# An antibody Fv against an ABM domain protein

The starting design was an antibody Fv aimed at an ABM domain-containing protein from Actinomycetota. Its heavy-chain CDR-H3 reached into a hydrophobic patch, CDR-H2 lay against an acidic helix, and the light chain made polar contacts alongside. All structures and outcomes here came from computation, and none was measured experimentally.

Target: MPFARVVSFEGVSKDRMDEMNREMESGEPPEGFPPSELVALHDAEAEKSLVIIIFETEDDYKRGDEILDAMPAGDTPGRRTSVAKYNVAARMKS

Starting design: VH: EVQLVESGGGLVQPGGSLRLSCATSGYTYSYYAIHWMRQAPGKGLEWVAGIQAVSGSTSHNQRFMDRFTISVDKSTSTAYMQMNSLRAEDTAVYYCARVDYNPYQGYSEIILVWGQGTLVTVSS VL: DIQMTQSPSSLSASVGDRVTITCRASQDIKDSLNWYQQKPGKAPKLLIYYADTLQSGVPSRFSGSGSGTDYTLTISSLQPEDFATYYCQQDYERSWTFGQGTKVEIK

Backbone model:
Amino acid sequence: MPFARVVSFEGVSKDRMDEMNREMESGEPPEGFPPSELVALHDAEAEKSLVIIIFETEDDYKRGDEILDAMPAGDTPGRRTSVAKYNVAARMKS
Amino acid sequence: EVQLVESGGGLVQPGGSLRLSCATSGYTYSYYAIHWMRQAPGKGLEWVAGIQAVSGSTSHNQRFMDRFTISVDKSTSTAYMQMNSLRAEDTAVYYCARVDYNPYQGYSEIILVWGQGTLVTVSS
Amino acid sequence: DIQMTQSPSSLSASVGDRVTITCRASQDIKDSLNWYQQKPGKAPKLLIYYADTLQSGVPSRFSGSGSGTDYTLTISSLQPEDFATYYCQQDYERSWTFGQGTKVEIK
Repeated sequence: MPFARVVSFEGVSKDRMDEMNREMESGEPPEGFPPSELVALHDAEAEKSLVIIIFETEDDYKRGDEILDAMPAGDTPGRRTSVAKYNVAARMKS
Repeated sequence: EVQLVESGGGLVQPGGSLRLSCATSGYTYSYYAIHWMRQAPGKGLEWVAGIQAVSGSTSHNQRFMDRFTISVDKSTSTAYMQMNSLRAEDTAVYYCARVDYNPYQGYSEIILVWGQGTLVTVSS
Repeated sequence: DIQMTQSPSSLSASVGDRVTITCRASQDIKDSLNWYQQKPGKAPKLLIYYADTLQSGVPSRFSGSGSGTDYTLTISSLQPEDFATYYCQQDYERSWTFGQGTKVEIK
């Protein structure tokens, strides 16, 4: 039932990623955005990042995906290489 | 329609101060950066400073040391640059530019708009 | 600090000529390279971003190429409205850097 939207980037410098992370931590989600969890991953040596958004339902995934696709992408660090939809098969905290 | 309007330029004595404004309008997205550039007469473009609107995080060209500071008022969508201890070599047209970005998605088309520029003349 | 070096500083060309302008970064900037056109008394206009992507509304005679530290702007057939100064600029870091500019003049 949960679905993840996984966006991959390359060419993401540590400087630009740190800046982007401050913006995400300080900002609000887009207007009308469904309840979700965001995890941003960065490999500073390879300069690759993943932005993972987990929605609790497929309907929330569809709504969130539509909202993001309608927004200007703008000057996000790096070049986006893929956007993928996943079932969340397992989600465990120890 | 997306627009940027600089103001606050003018004639000032050496050692004086000016505050430049960059008013933005026609935007529907709240994640953006404002960058200030300058161009001295007959010279190339030079980056001065940048600010992220949401966090207020700034970056500065080290050539200007601490003489120029930037801020943004999100409620009015206006960025400011306070210029202090002005020198003759600071005479230039000052531009602001706004770059919208989406931290959730990456890019498909860049949204970058420049203002028309405002002239600052530092002369005795 | 990432330094951007353009070549040549100026050139003279005729309408219809192929024009090539190069830009070298002091380090790998991972294609985070923009090209601008500026006419006298006007603000710069973005032509190309991410090294090779044409901004909406820019004529297809403009193209960008390159990677790593070396980038090129090409105008395939120069038109009268293309006489201007061109700048490269990196946004790989938060601190932007511009090249010194290349003035394209009519021969």

Residues are numbered sequentially along each chain, without an antibody numbering scheme.

## CDR-H1, CDR-H3 and CDR-L3

The first design put methionine in place of heavy-chain Tyr29 and lysine in place of light-chain Arg94, and predicted affinity was far lower. Tyr29 had rested on target Met71, while Arg94 had formed a salt bridge with target Asp15. The variant could not be placed reliably, so neither replacement could be singled out.

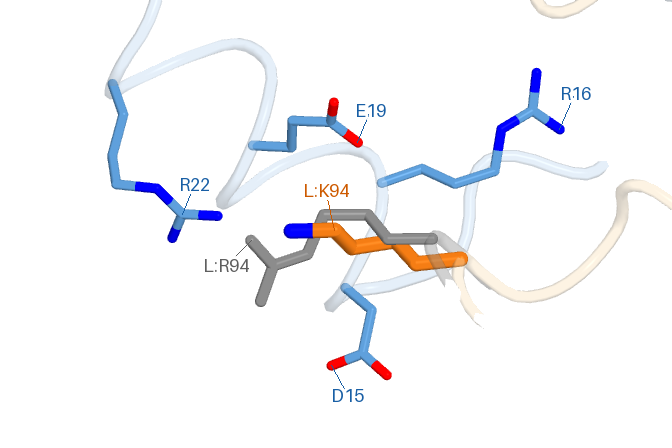
Lysine (orange, new) in place of light-chain Arg94 (gray, old), near target Asp15, Glu19 and Arg22 (blue). Here and below, any dashes link polar atoms that lie close in one sampled model; a bond that most other predictions lack is treated as absent in the text.

With serine in place of heavy-chain Asn102 and asparagine in place of heavy-chain Tyr107, the modelled interaction got stronger. Both old residues had leaned on target Ala73. Ser102 instead packed against target Met71 and hydrogen-bonded to the Pro72 backbone, while Asn107 only brushed target Arg80. Smaller side chains may have let the two loops fit together better. This design became the current lead.

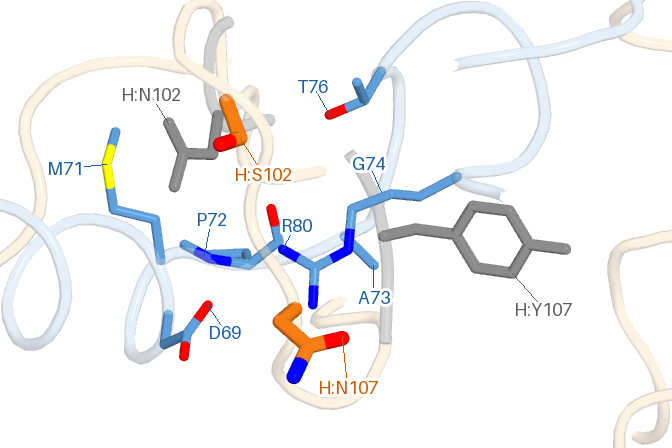
Serine and asparagine in place of heavy-chain Asn102 and Tyr107, near target Met71, Pro72, Ala73 and Arg80.

Asparagine in place of light-chain Tyr92 was computed to be unfavorable. The tyrosine had packed against target Ser13 and Glu47 and hydrogen-bonded to both, reaching Ser13 through its backbone. Asparagine, polar but shorter, held no lasting contact.

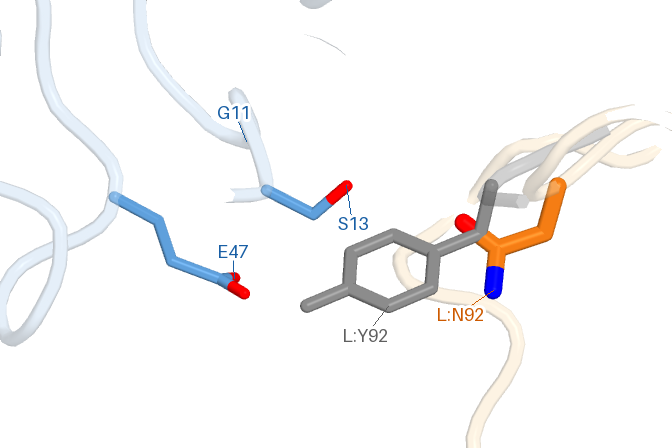
Asparagine in place of light-chain Tyr92, near target Ser13 and Glu47.

Methionine in place of heavy-chain Ser108 was predicted to destabilize the complex. Serine had only grazed target Ala73, whereas methionine packed against Ala70 and Met71 and gained backbone hydrogen bonds. These added contacts did not explain the loss.

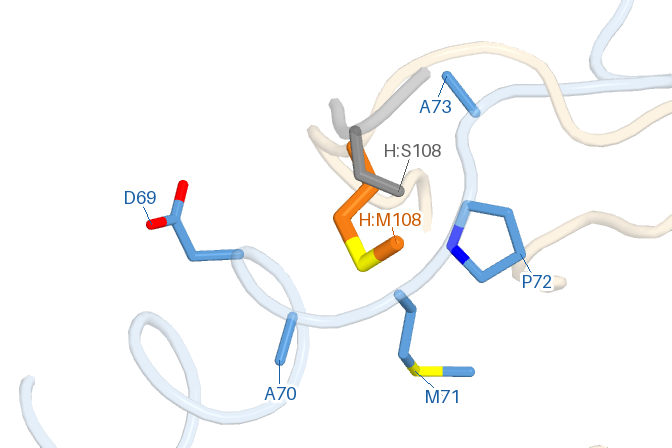
Methionine in place of heavy-chain Ser108, beside target Ala70, Met71 and Ala73.

Predicted affinity was lower with glycine in place of light-chain Tyr92. The contacts with target Ser13 and Glu47 disappeared, leaving a faint touch on Arg16. New salt bridges elsewhere apparently did not make up for the ring.

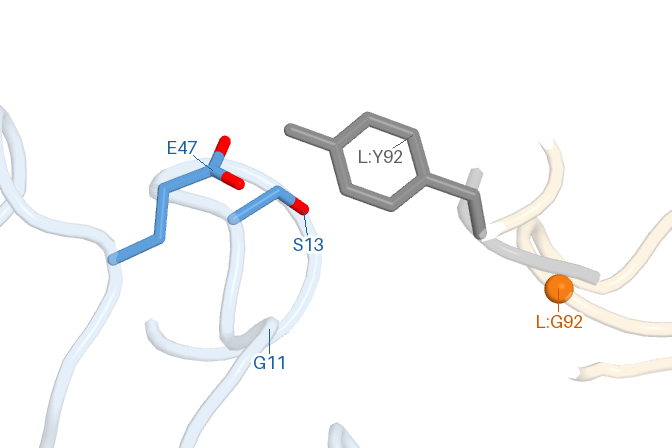
Glycine in place of light-chain Tyr92, near target Ser13 and Glu47.

Combining methionine in place of heavy-chain Tyr29 with aspartate in place of heavy-chain Gln105 was computed to be highly unfavorable. In the current lead, Tyr29 lay on target Met71 and Pro72, and Gln105 hydrogen-bonded to target Arg5. Again no trustworthy pose emerged. Losing Tyr29 was common to both such cases, which made it a suspect, but it was never tested alone.

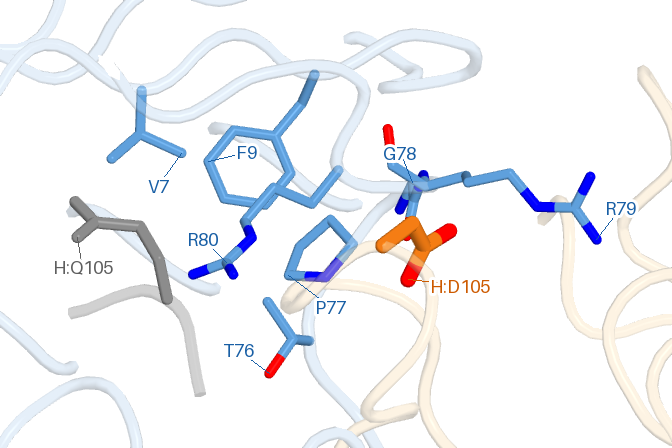
Aspartate in place of heavy-chain Gln105, overlaid on the earlier design's pose near target Phe9, Thr76 and Arg80.

Arginine in place of heavy-chain Asn107, together with valine in place of light-chain Tyr92, weakened the modelled interaction. Arg107 gained packing on target Asp69 and Arg80 but brought its positive charge close to the latter. Val92 lost the contacts with target Ser13 and Glu47. Given the other results at position 92, that loss might have been enough.

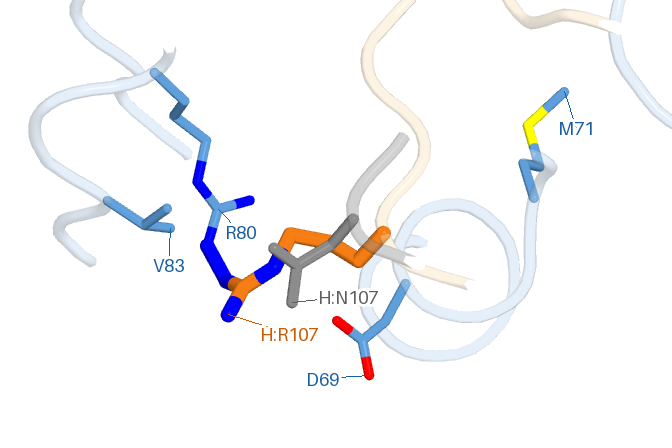
Arginine in place of heavy-chain Asn107, near target Asp69, Met71 and Arg80.

## CDR-H2 and the neighboring loops

Arginine in place of heavy-chain Gln52 was predicted to stabilize the complex. Like glutamine, it packed against target Glu19 and Glu23, but it added salt bridges to Glu19 and Asp75 and a hydrogen bond to the Asp75 backbone. A long cation linking the acidic helix to the nearby loop probably outweighed repulsion from target Arg16. This design took over as the current lead.

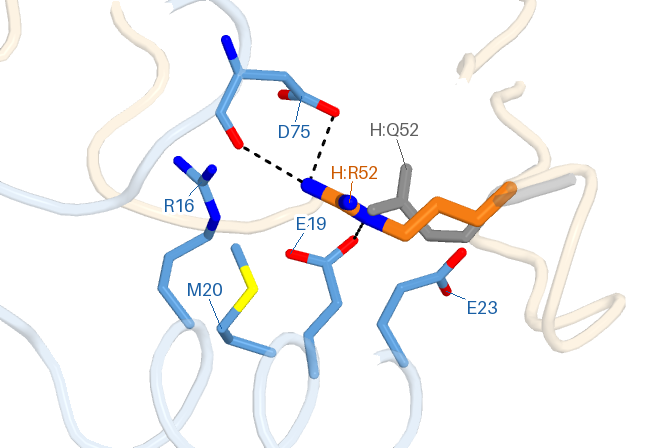
Arginine in place of heavy-chain Gln52, among target Arg16, Glu19, Glu23 and Asp75.

Leucine in place of light-chain Lys30 lowered predicted affinity. Lysine had packed on target Gly11 and paired with Glu47, whereas leucine merely skimmed the surface. The missing salt bridge was the likely cost.

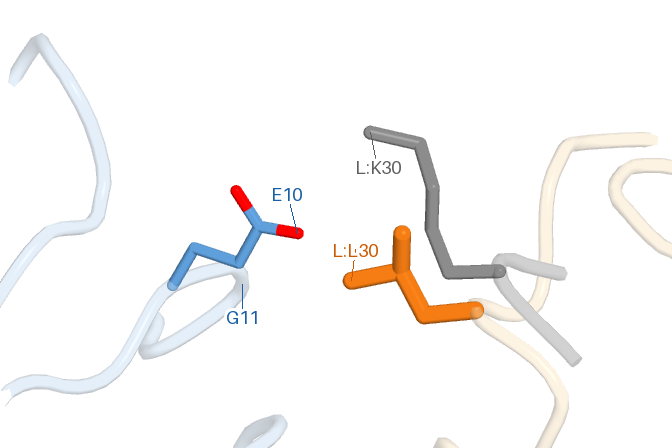
Leucine in place of light-chain Lys30 near target Glu10 and Gly11, with the old binder overlaid on the new pose.

With isoleucine in place of heavy-chain Tyr31, predicted affinity stayed about level, and the current lead was kept. A hydrogen bond to the backbone of target Glu28 gave way to a light touch on Met71, suggesting that this bond was dispensable.

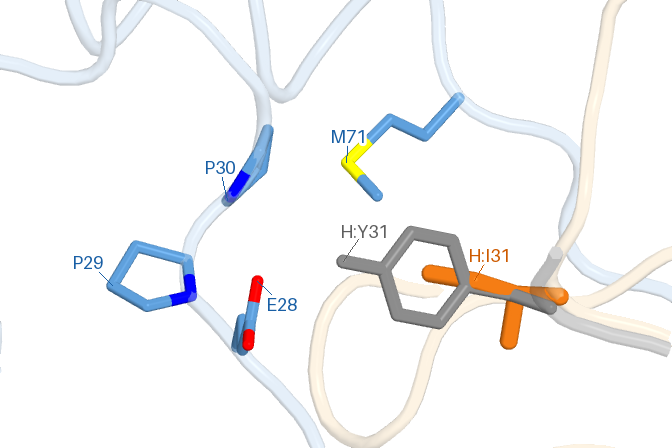
Isoleucine in place of heavy-chain Tyr31, near target Glu28 and Met71.

The modelled interaction got much weaker with histidine in place of heavy-chain Arg52 and isoleucine in place of heavy-chain Ser108. Histidine, shorter and mostly neutral, hydrogen-bonded to target Glu19 but made neither salt bridge. In the current lead, Ser108 had settled into hydrogen bonds with the backbone of target Asp69, Ala70 and Met71, and isoleucine lost them all. Either replacement could have contributed.

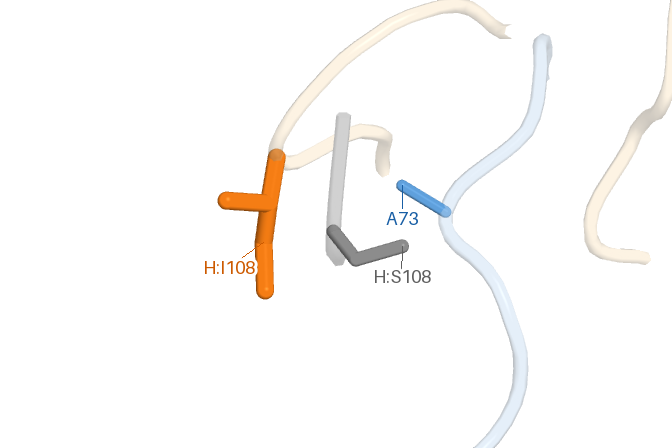
Isoleucine in place of heavy-chain Ser108 near target Ala73, with the old binder overlaid on the new pose.

## CDR-H3 and the light-chain flank

Restoring tyrosine in place of heavy-chain Asn107 was computed to be roughly neutral and was not carried forward. Asn107 had by now formed hydrogen bonds with target Leu68, Asp69, Met71 and Arg80, while tyrosine retained only the packing on Arg80. This hinted that Ser102 had supplied the earlier paired gain, although Arg52 had since changed the setting.

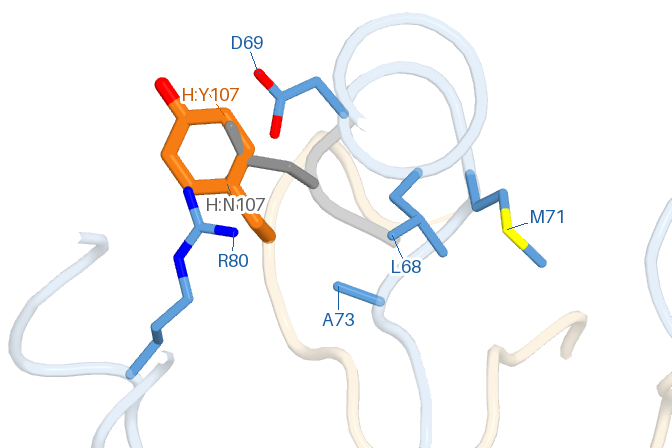
Tyrosine in place of heavy-chain Asn107, near target Leu68, Asp69, Met71 and Arg80.

Serine in place of heavy-chain Tyr104 was predicted to destabilize the complex severely. The ring had nestled among target Pro29, Pro30, Phe33, Leu38, Ile53 and Leu68, whereas serine reached only Val51. A small polar group presumably left this hydrophobic pocket largely empty.

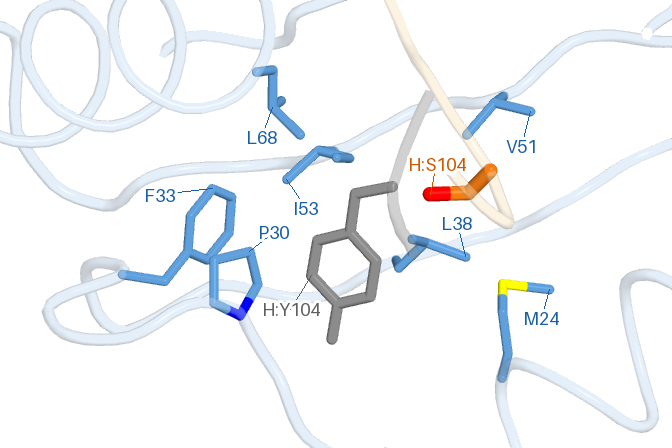
Serine in place of heavy-chain Tyr104, among target Pro30, Phe33, Leu38, Val51, Ile53 and Leu68.

Glutamate in place of heavy-chain Ser55, paired with histidine in place of light-chain Arg94, gave lower predicted affinity. Ser55 had hydrogen-bonded to target Glu23. Glutamate gained a salt bridge to target Arg22 but sat near the like charges of Glu19 and Glu23. His94 hydrogen-bonded to target Glu19 and gave up arginine's salt bridge to Asp15. Both replacements plausibly matched the acidic helix less well.

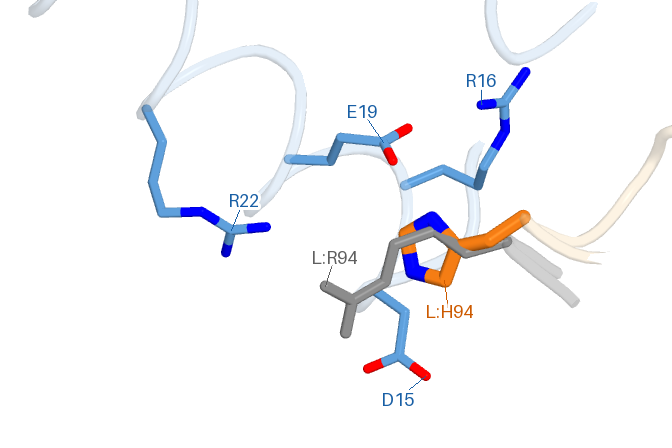
Histidine in place of light-chain Arg94, near target Asp15, Arg16, Glu19 and Arg22.

Leucine in place of heavy-chain Val99 left the modelled interaction essentially unchanged, so valine stayed. Valine had touched target Gly74 and Asp75, and leucine kept the Asp75 contact. Either aliphatic side chain seemed adequate.

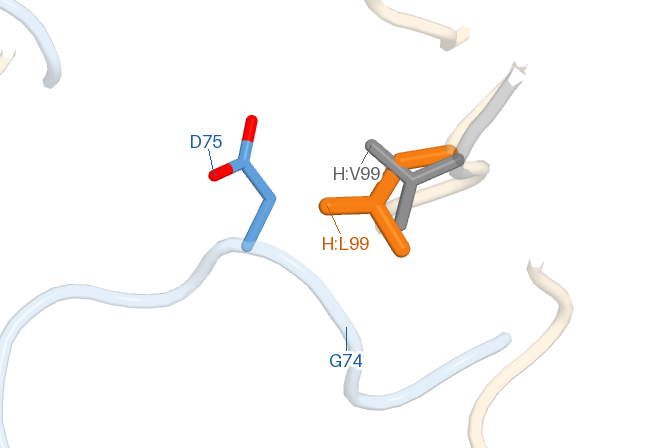
Leucine in place of heavy-chain Val99, beside target Gly74 and Asp75.

Predicted affinity hardly moved with arginine in place of light-chain Tyr50, and the current lead stood. Arginine traded packing on target Gly78 for a hydrogen bond to its backbone and packing on Arg79. Both residues bonded to Arg79 through their own backbone, which may explain the tolerance.

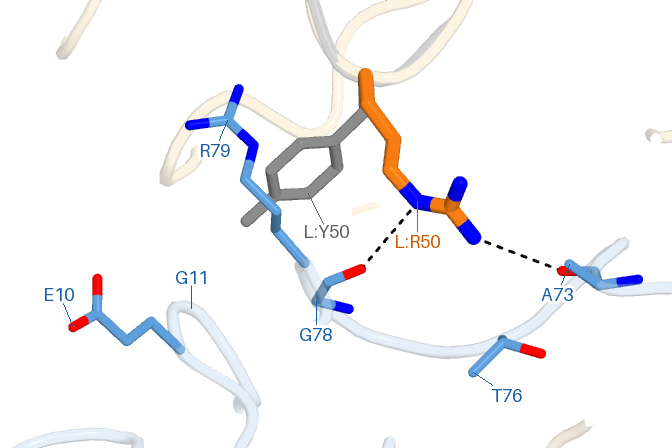
Arginine in place of light-chain Tyr50, near target Gly78 and Arg79.

Lysine in place of heavy-chain Ser102, with asparagine in place of light-chain Glu93, was computed to be strongly unfavorable. Position 93 hardly met the target either way. Lysine extended serine's contacts with target Met71 and Pro72 to Leu68, Ala73 and Thr76. Meanwhile, heavy-chain Pro103 lost target Pro30 and heavy-chain Tyr104 lost target Phe33. The long side chain may have displaced the loop tip, but its effect was not isolated.

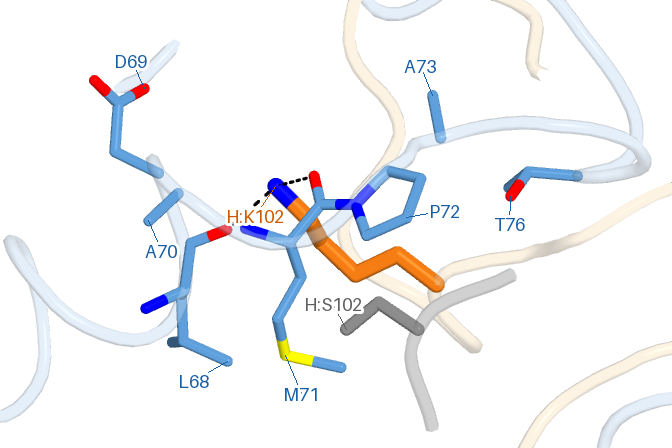
Lysine in place of heavy-chain Ser102, near target Leu68, Met71, Pro72 and Thr76.

## The whole interface

The best design carried heavy-chain Arg52, Ser102 and Asn107 with the original light chain. Its predicted affinity was far higher than at the start, and its modelled interface was moderately confident.

Best design: VH: EVQLVESGGGLVQPGGSLRLSCATSGYTYSYYAIHWMRQAPGKGLEWVAGIRAVSGSTSHNQRFMDRFTISVDKSTSTAYMQMNSLRAEDTAVYYCARVDYSPYQGNSEIILVWGQGTLVTVSS VL: DIQMTQSPSSLSASVGDRVTITCRASQDIKDSLNWYQQKPGKAPKLLIYYADTLQSGVPSRFSGSGSGTDYTLTISSLQPEDFATYYCQQDYERSWTFGQGTKVEIK

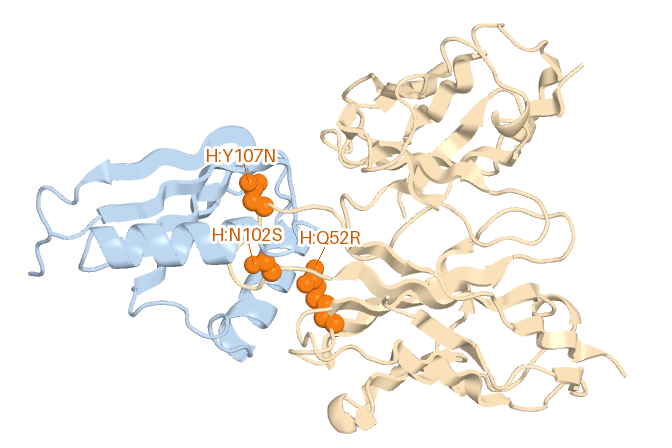
The final complex, with the target pale blue, the binder pale orange and the side chains that differ from the start as orange spheres.

The predictions favored a large aromatic at heavy-chain 104 to fill the hydrophobic pocket, and arginine at heavy-chain 52 to bridge target Glu19 and Asp75. Small serines were preferred at heavy-chain 102 and 108, against the target backbone around Met71. On the light chain, they favored Tyr92 and Lys30, both engaging target Glu47.

Heavy-chain Tyr29, Ser55 and Gln105 and light-chain Arg94 looked worth keeping, though they were changed only in paired replacements. Heavy-chain 31, 99 and 107 and light-chain 50 each tolerated an alternative. The modelled results argued against shrinking the tyrosines at heavy-chain 104 and light-chain 92, removing positive charges that faced target carboxylates, or adding bulk beside target Met71, even when it brought extra contacts.